The target was cytoplasmic dynein light chain 1, a small hub protein that holds short strands of many partner proteins.

Target sequence: MDQVIVKASDMGDEMQQEVFRIAEEAMREHTLEREIASVIKKEMDSRYGHTWHVIVGRSFGSYVTHEKGKFVYFYVGPLALLVFKT

Starting minibinder, 92 residues: MSLEELKREIADAVARALAVGNDPKYEGYYSSVIFLADDEKQMEEAVEFLEGLLEIARKIGKMEATFIFPYKDENGEVQFKVIEFDSENPNN

Structure prediction before any mutation:
Amino acid sequence: MDQVIVKASDMGDEMQQEVFRIAEEAMREHTLEREIASVIKKEMDSRYGHTWHVIVGRSFGSYVTHEKGKFVYFYVGPLALLVFKT
Amino acid sequence: MSLEELKREIADAVARALAVGNDPKYEGYYSSVIFLADDEKQMEEAVEFLEGLLEIARKIGKMEATFIFPYKDENGEVQFKVIEFDSENPNN
Repeated sequence: MDQVIVKASDMGDEMQQEVFRIAEEAMREHTLEREIASVIKKEMDSRYGHTWHVIVGRSFGSYVTHEKGKFVYFYVGPLALLVFKT
Repeated sequence: MSLEELKREIADAVARALAVGNDPKYEGYYSSVIFLADDEKQMEEAVEFLEGLLEIARKIGKMEATFIFPYKDENGEVQFKVIEFDSENPNN
């Protein structure tokens, strides 16, 4: 599994590490970007409450307004992941 | 995306981030924006434009936002420029 490279985050360290673990597990079990995003969202909703949003892709723009402390944008290899809560 | 289109997207994003920053419904929320730039030169031009807008935004309202510019370098590898802005923090 490729290393996680954080590009932007206001998320606390413990929660951030949990996001990475969930993402790496999802990526081991799924190849479709939508399925990876769905797994991460469901796990985050379950662990931390509603409502989480996840985007997974190789190249995308975005505009999100999110709860303070609940945003991380990171890469695993060529795959970009955006995880945030509203 | 052309530089002119990217500048338009940046201006819209700053306007929306100001609206959020000054709306009490969104207290405790941040704006985070990812802008796709084709290469380092386009990223640099876009960041210069953004920084000019942020100077104005600091004078006219409250805003907390992060602006992220992924781009491809000369080797085709993805790089990032990140601009963190808080209108109430004199250091940015």

The site lay along the target's strand from Ser62 to Glu67 and the neighbouring aromatic residues Phe60, Phe71, Tyr73 and Tyr75. The binder's first strand paired with that strand through backbone hydrogen bonds, while its first helix rested on target Tyr63. All structures and effects on binding were computed with a model, not measured. Each variant was compared with the baseline, the best design up to that point.

## Variant 1: E27K

Binder Glu27, in a loop, had no lasting contact with the target. Changing it to lysine left predicted binding about the same. The lysine found no steady partner either, which probably explains why reversing the charge mattered so little.

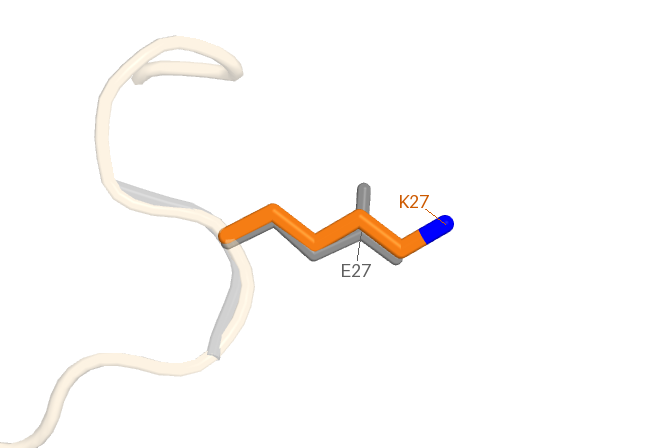
E27K, with the old side chain in gray and the new in orange; target residues, blue in other close-ups, are too distant to appear. Dashes in these pictures mark polar contacts in a single prediction; some don't hold up in repeat predictions, and the text doesn't count them.

## Variant 2: V78E

Glutamate replaced Val78, which lay against target Tyr75 from the binder's third strand. The variant came out level in the prediction. Glu78 kept the packing and added a hydrogen bond to Tyr75, a gain perhaps offset by the cost of drawing a charge out of water.

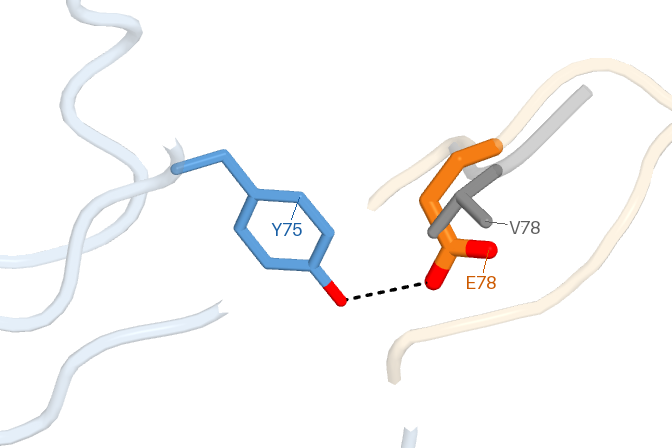
V78E beside target Tyr75.

## Variant 3: L36T

Leu36, in the binder's first strand, rested on target Phe60. Threonine there was expected to reduce affinity. It still touched Phe60, but a shorter, more polar side chain probably covered the ring less well.

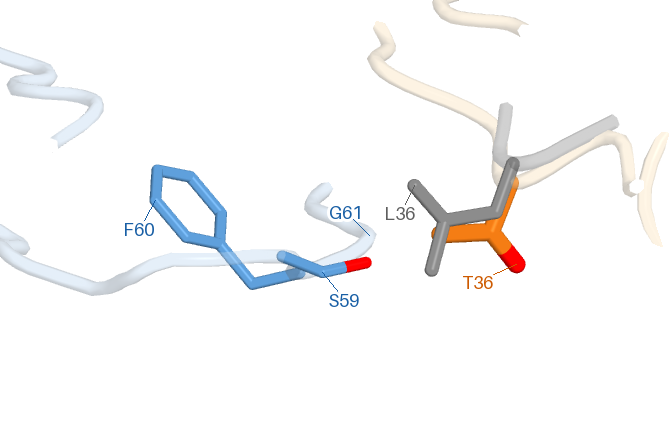
L36T with target Ser59, Phe60 and Gly61.

## Variant 4: T66R

Thr66, in the binder's second strand, made no steady target contact. Arginine gave a better predicted binder, and T66R entered the baseline. The longer side chain grazed target Ala8, Ser9, Asp10, His66 and Phe71. Attraction to the negative Asp10 may have contributed, though such light contacts left the cause uncertain.

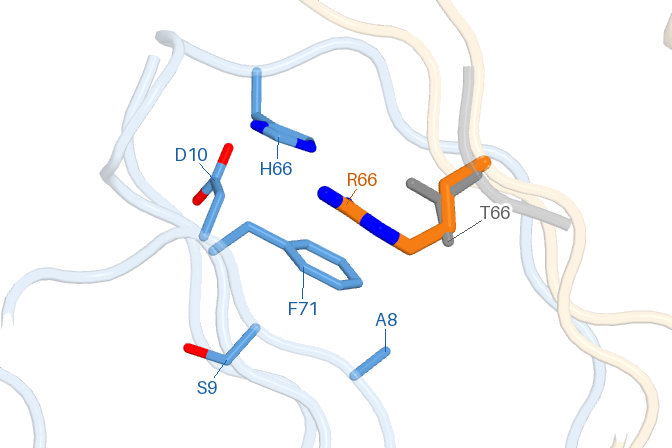
T66R with target Ala8, Ser9, Asp10, His66 and Phe71.

## Variant 5: E64M

Glu64, also in the binder's second strand, formed a salt bridge with target Lys68. Methionine was expected to neither help nor hurt. It had no stable contact, but binder Arg66 gained a salt bridge with target Asp10, so one ion pair may have compensated for the other.

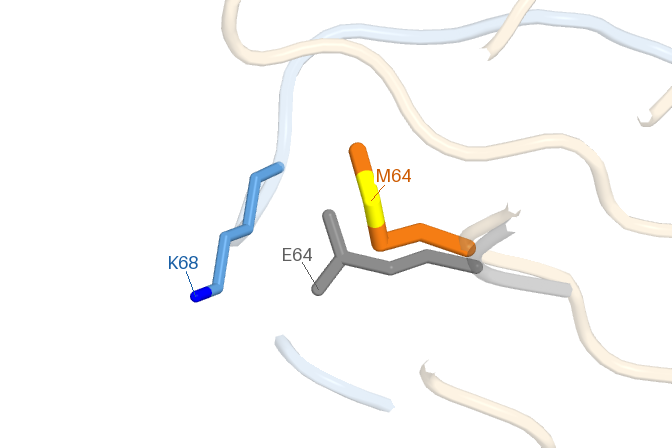
E64M near target Lys68.

## Variant 6: L36M

Binder Leu36, the partner of target Phe60, was changed to methionine. This variant came out behind in the prediction. Met36 touched target Ser59 as well as Phe60, while binder Tyr26 lost contact with target Thr65. Since methionine is also hydrophobic, leucine's branched shape probably mattered.

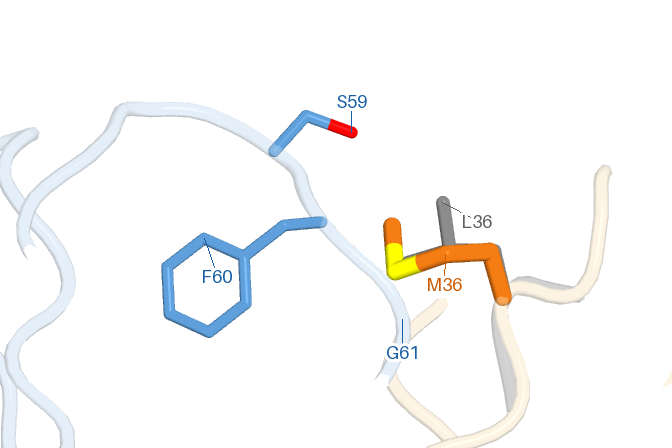
L36M with target Ser59, Phe60 and Gly61.

## Variant 7: Y29S

Tyr29, in the binder's first strand, lay across target Thr65, His66, Glu67 and Thr86. Serine made a poorer predicted binder. It only brushed target Thr65, His66 and Lys68, and binder Tyr26 came away from Thr65. The small side chain apparently could not replace the ring's broad surface.

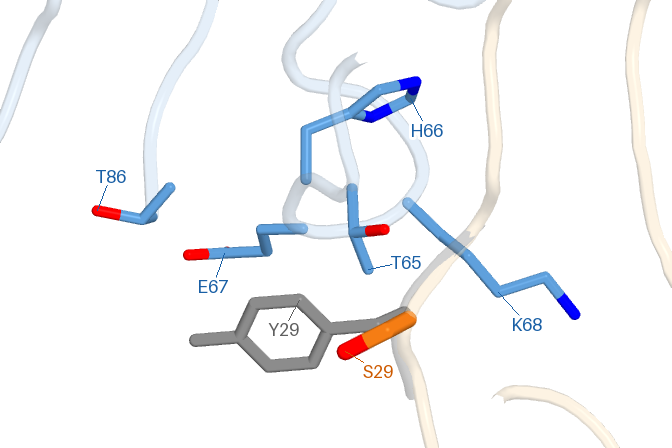
Y29S with target Thr65 through Lys68, and Thr86.

## Variant 8: I34T

Binder Ile34 nestled against target Gly61, Tyr73 and Leu82, and its backbone paired with target Ser62. Threonine was expected to reduce affinity sharply. It kept the pairing and the Tyr73 contact and added a hydrogen bond to Ser62, but lost Gly61 and Leu82; binder Tyr26 also left target Thr65. The new bond seemed a poor trade for hydrophobic packing.

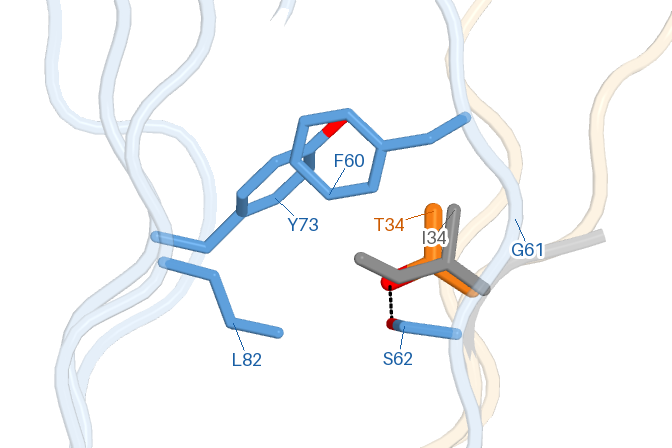
I34T with target Gly61, Ser62, Tyr73 and Leu82.

## Variant 9: Y29A

Alanine replaced binder Tyr29, whose contacts were target Thr65, His66, Glu67 and Thr86. The change was expected to hurt. Ala29 scarcely reached Thr65 and His66, binder Tyr26 lost Thr65, and binder Gly28 lost its backbone bond to target Lys68. Both polar and nonpolar small residues had now fallen behind, pointing to the missing ring as the cause.

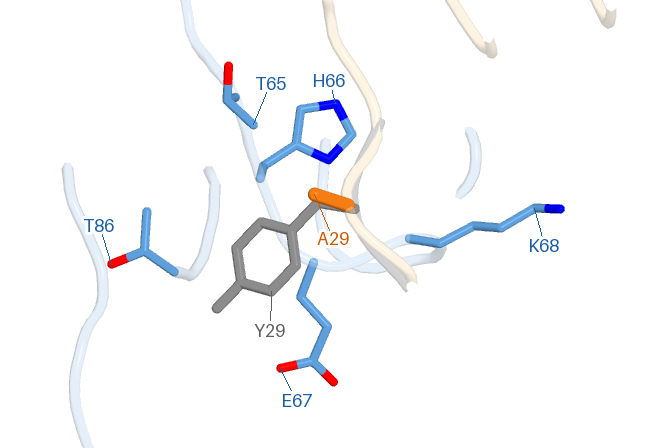
Y29A with target Thr65 through Lys68, and Thr86.

## Variant 10: G28L

Gly28, in a binder loop, shared a backbone hydrogen bond with target Lys68. With leucine there, the design was a poorer predicted binder. The bond survived, and binder Glu27 and Ser31 gained hydrogen bonds to target Lys68 and Thr65, respectively. However, binder Tyr30 and Tyr26 lost their packing against those same residues, suggesting that leucine disturbed its neighbours' fit.

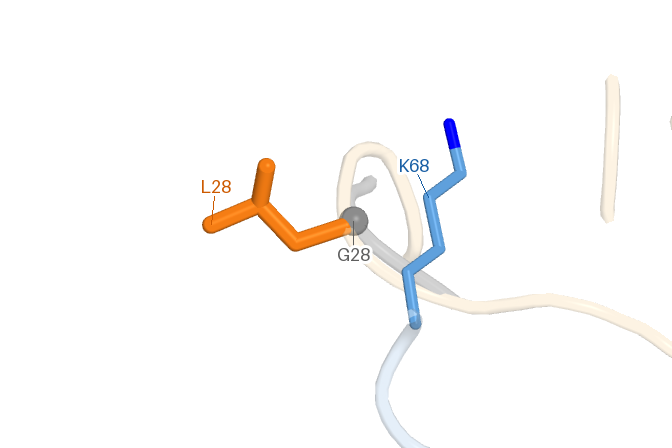
G28L beside target Lys68.

## Variant 11: I34Y

Tyrosine replaced binder Ile34 amid target Gly61, Tyr73 and Leu82. The variant came out far behind in the prediction. The model could not place the binder reliably, so no new contacts could be read. The ring was plausibly too large for this pocket.

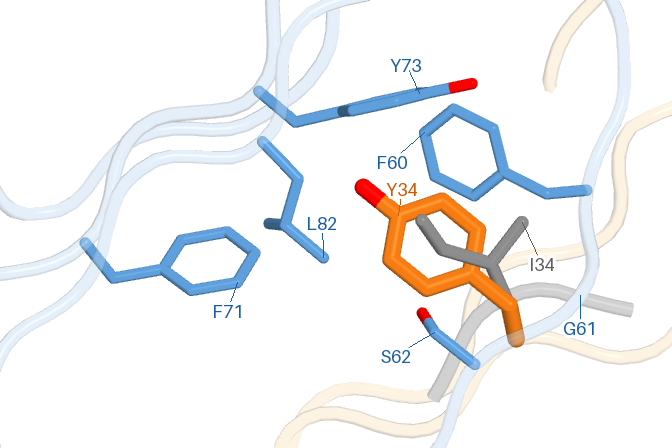
I34Y with target Gly61, Phe71, Tyr73 and Leu82.

## Variant 12: Y30S

Binder Tyr30 paired with the backbone of target His66 and leaned on both His66 and Lys68. Serine was expected to enhance affinity, so Y30S joined T66R in the baseline. Ser30 kept the backbone bond and the Lys68 contact, and binder Glu64 now packed against Lys68 too. Removing the ring may have let those opposite charges settle together.

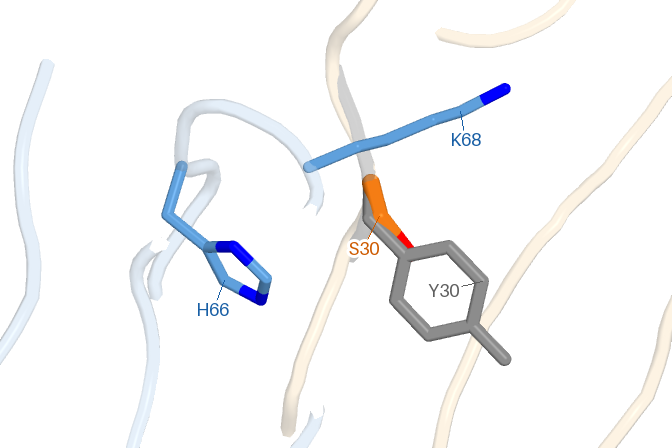
Y30S with target His66 and Lys68.

## Variant 13: I34M

In this baseline, binder Ile34 touched target Gly61, Ser62 and Tyr73. Methionine produced a much poorer predicted binder. It retained those contacts and the backbone pairing and reached target Phe60, but binder Ile68 lost contact with Tyr73. The longer, unbranched chain may have upset the packing around that ring.

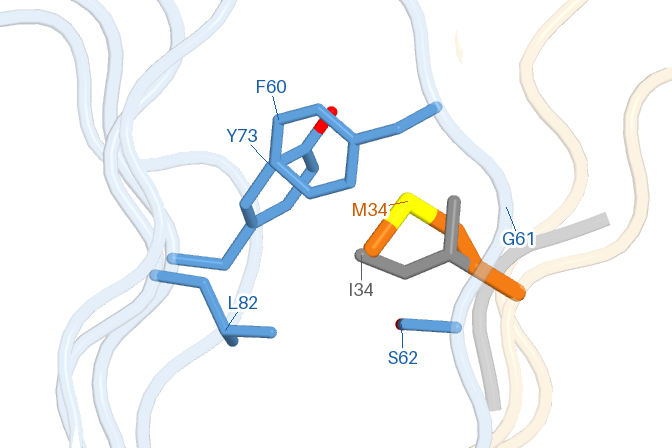
I34M with target Phe60, Gly61, Ser62 and Tyr73.

## Variant 14: G28R

Binder Gly28, backbone-bonded to target Lys68, became arginine. Predicted affinity hardly moved. As with leucine, the bond held, binder Glu27 bonded to Lys68, and binder Tyr26 lost target Thr65. A polar side chain may suit this loop better than leucine, though the baseline had also changed at binder position 30.

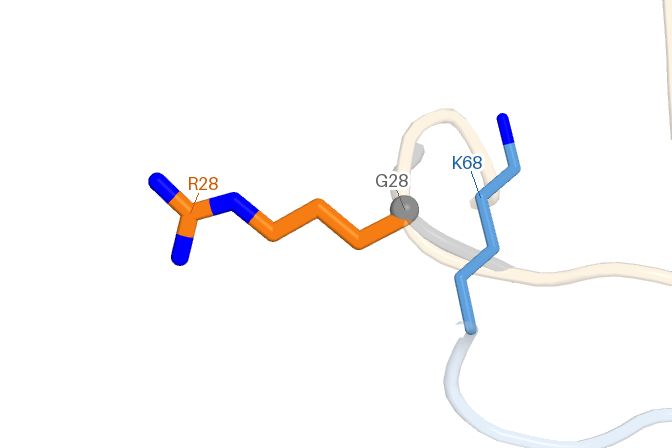
G28R beside target Lys68.

## Variant 15: Y26F

Binder Tyr26 reached target Thr65 from a loop. The phenylalanine variant was an equally good predicted binder, or nearly so. Its ring made the same contact, suggesting that the hydroxyl contributed little.

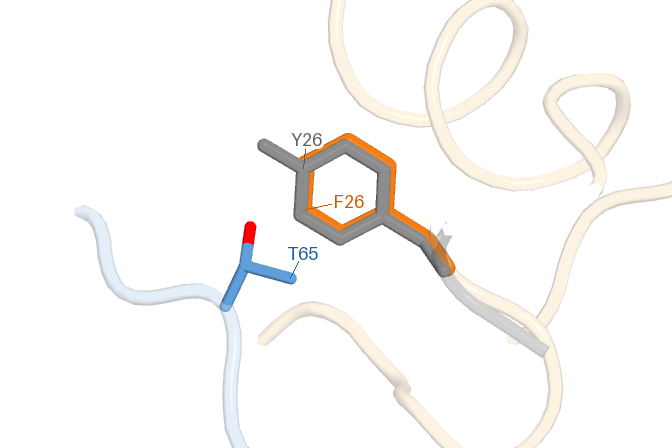
Y26F beside target Thr65.

## Variant 16: S31M

Ser31, in the binder's first strand, touched and hydrogen-bonded to target Tyr63. Methionine was expected to hurt greatly. It contacted target Tyr63 and Thr65 but lost the hydrogen bond. In the binder's helix, Ala17 lost its backbone bond to Tyr63 while Asp12 gained one, and binder Ile34 added a bond to target Ser62. The extra bulk probably disturbed how Tyr63 sat between helix and strand.

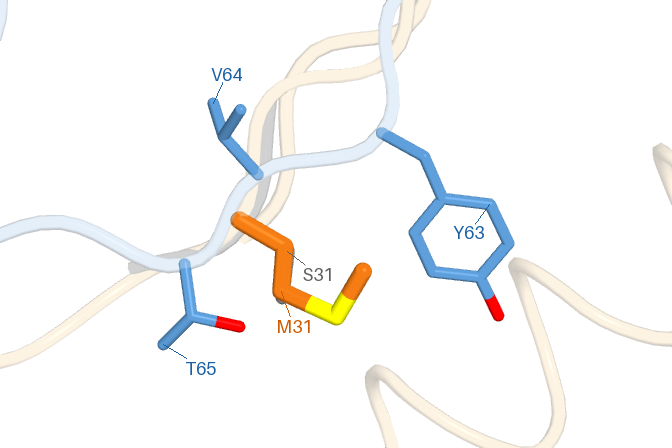
S31M with target Tyr63, Val64 and Thr65.

## Variant 17: P70K

Pro70, in the binder's second strand, only skimmed target Tyr73. Lysine came out ahead in the prediction, and P70K was carried forward. Lys70 hydrogen-bonded to target Ser59, Tyr75 and the backbone of Arg58. Its long, amine-tipped chain probably helped by reaching acceptors that proline could not use.

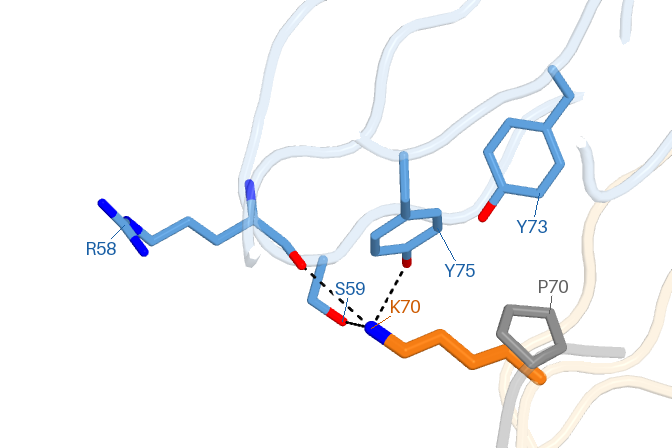
P70K with target Arg58, Ser59, Tyr73 and Tyr75.

## Variant 18: K70H

Histidine replaced binder Lys70, which linked target Arg58, Ser59 and Tyr75. This change was expected to reduce affinity. Only the Tyr75 bond remained, and binder Val20 lost contact with target Thr65. Histidine was likely too short and rigid to serve the whole cluster.

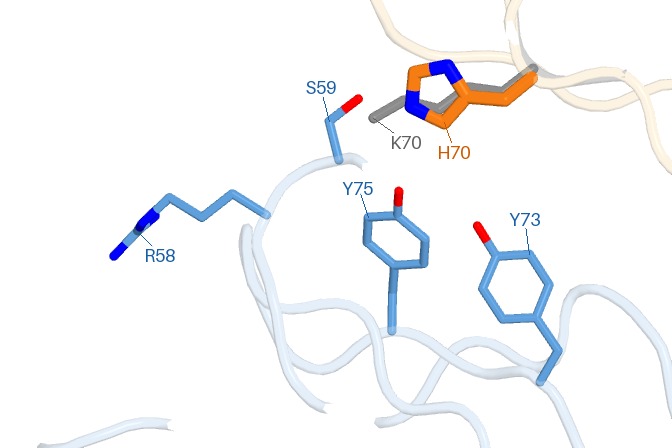
K70H with target Arg58, Ser59, Tyr73 and Tyr75.

## Variant 19: R16A

Arg16, in the binder's first helix, lay against target Tyr63. Trimming it to alanine made no clear difference to predicted binding. Ala16 still touched Tyr63, so the contact probably depended on atoms near the backbone.

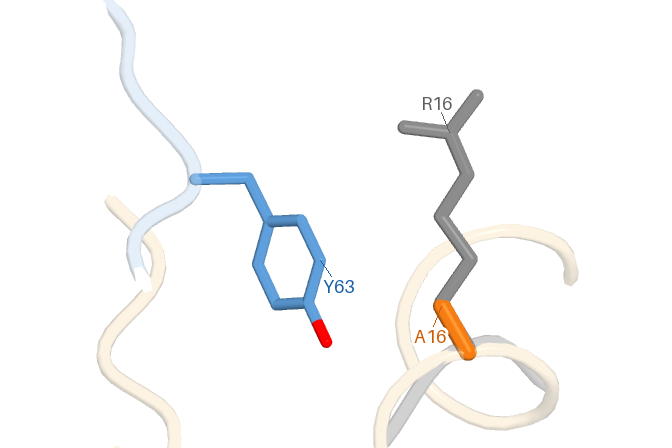
R16A beside target Tyr63.

## The final design

The best design carried T66R, Y30S and P70K. It was a far better predicted binder than the starting design, with a confidently modelled interface.

Final sequence: MSLEELKREIADAVARALAVGNDPKYEGYSSSVIFLADDEKQMEEAVEFLEGLLEIARKIGKMEARFIFKYKDENGEVQFKVIEFDSENPNN

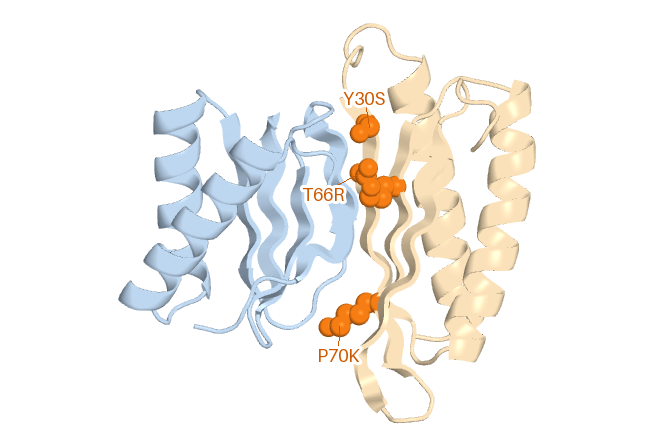
The final complex, with the target in pale blue, the binder in pale orange, and the T66R, Y30S and P70K side chains as orange spheres.

The predictions favored a binder whose residues 28, 30, 32 and 34 paired with the backbone of target Lys68, His66, Val64 and Ser62. Along that stretch, the most sensitive positions tested were binder 34, where isoleucine fitted against target Tyr73, and binder 31, where a small, polar serine met target Tyr63. They also favored a broad ring at binder 29 and leucine at binder 36, over target Phe60.

Around this core, they favored serine over tyrosine at binder 30 and long, positive side chains on the second strand: arginine at 66 near target Asp10, and lysine at 70 reaching target Arg58, Ser59 and Tyr75. In the binder, the predictions argued against polar, longer or aromatic replacements at 34, bulk at 31, small residues at 29, threonine or methionine at 36, leucine at 28 and histidine at 70.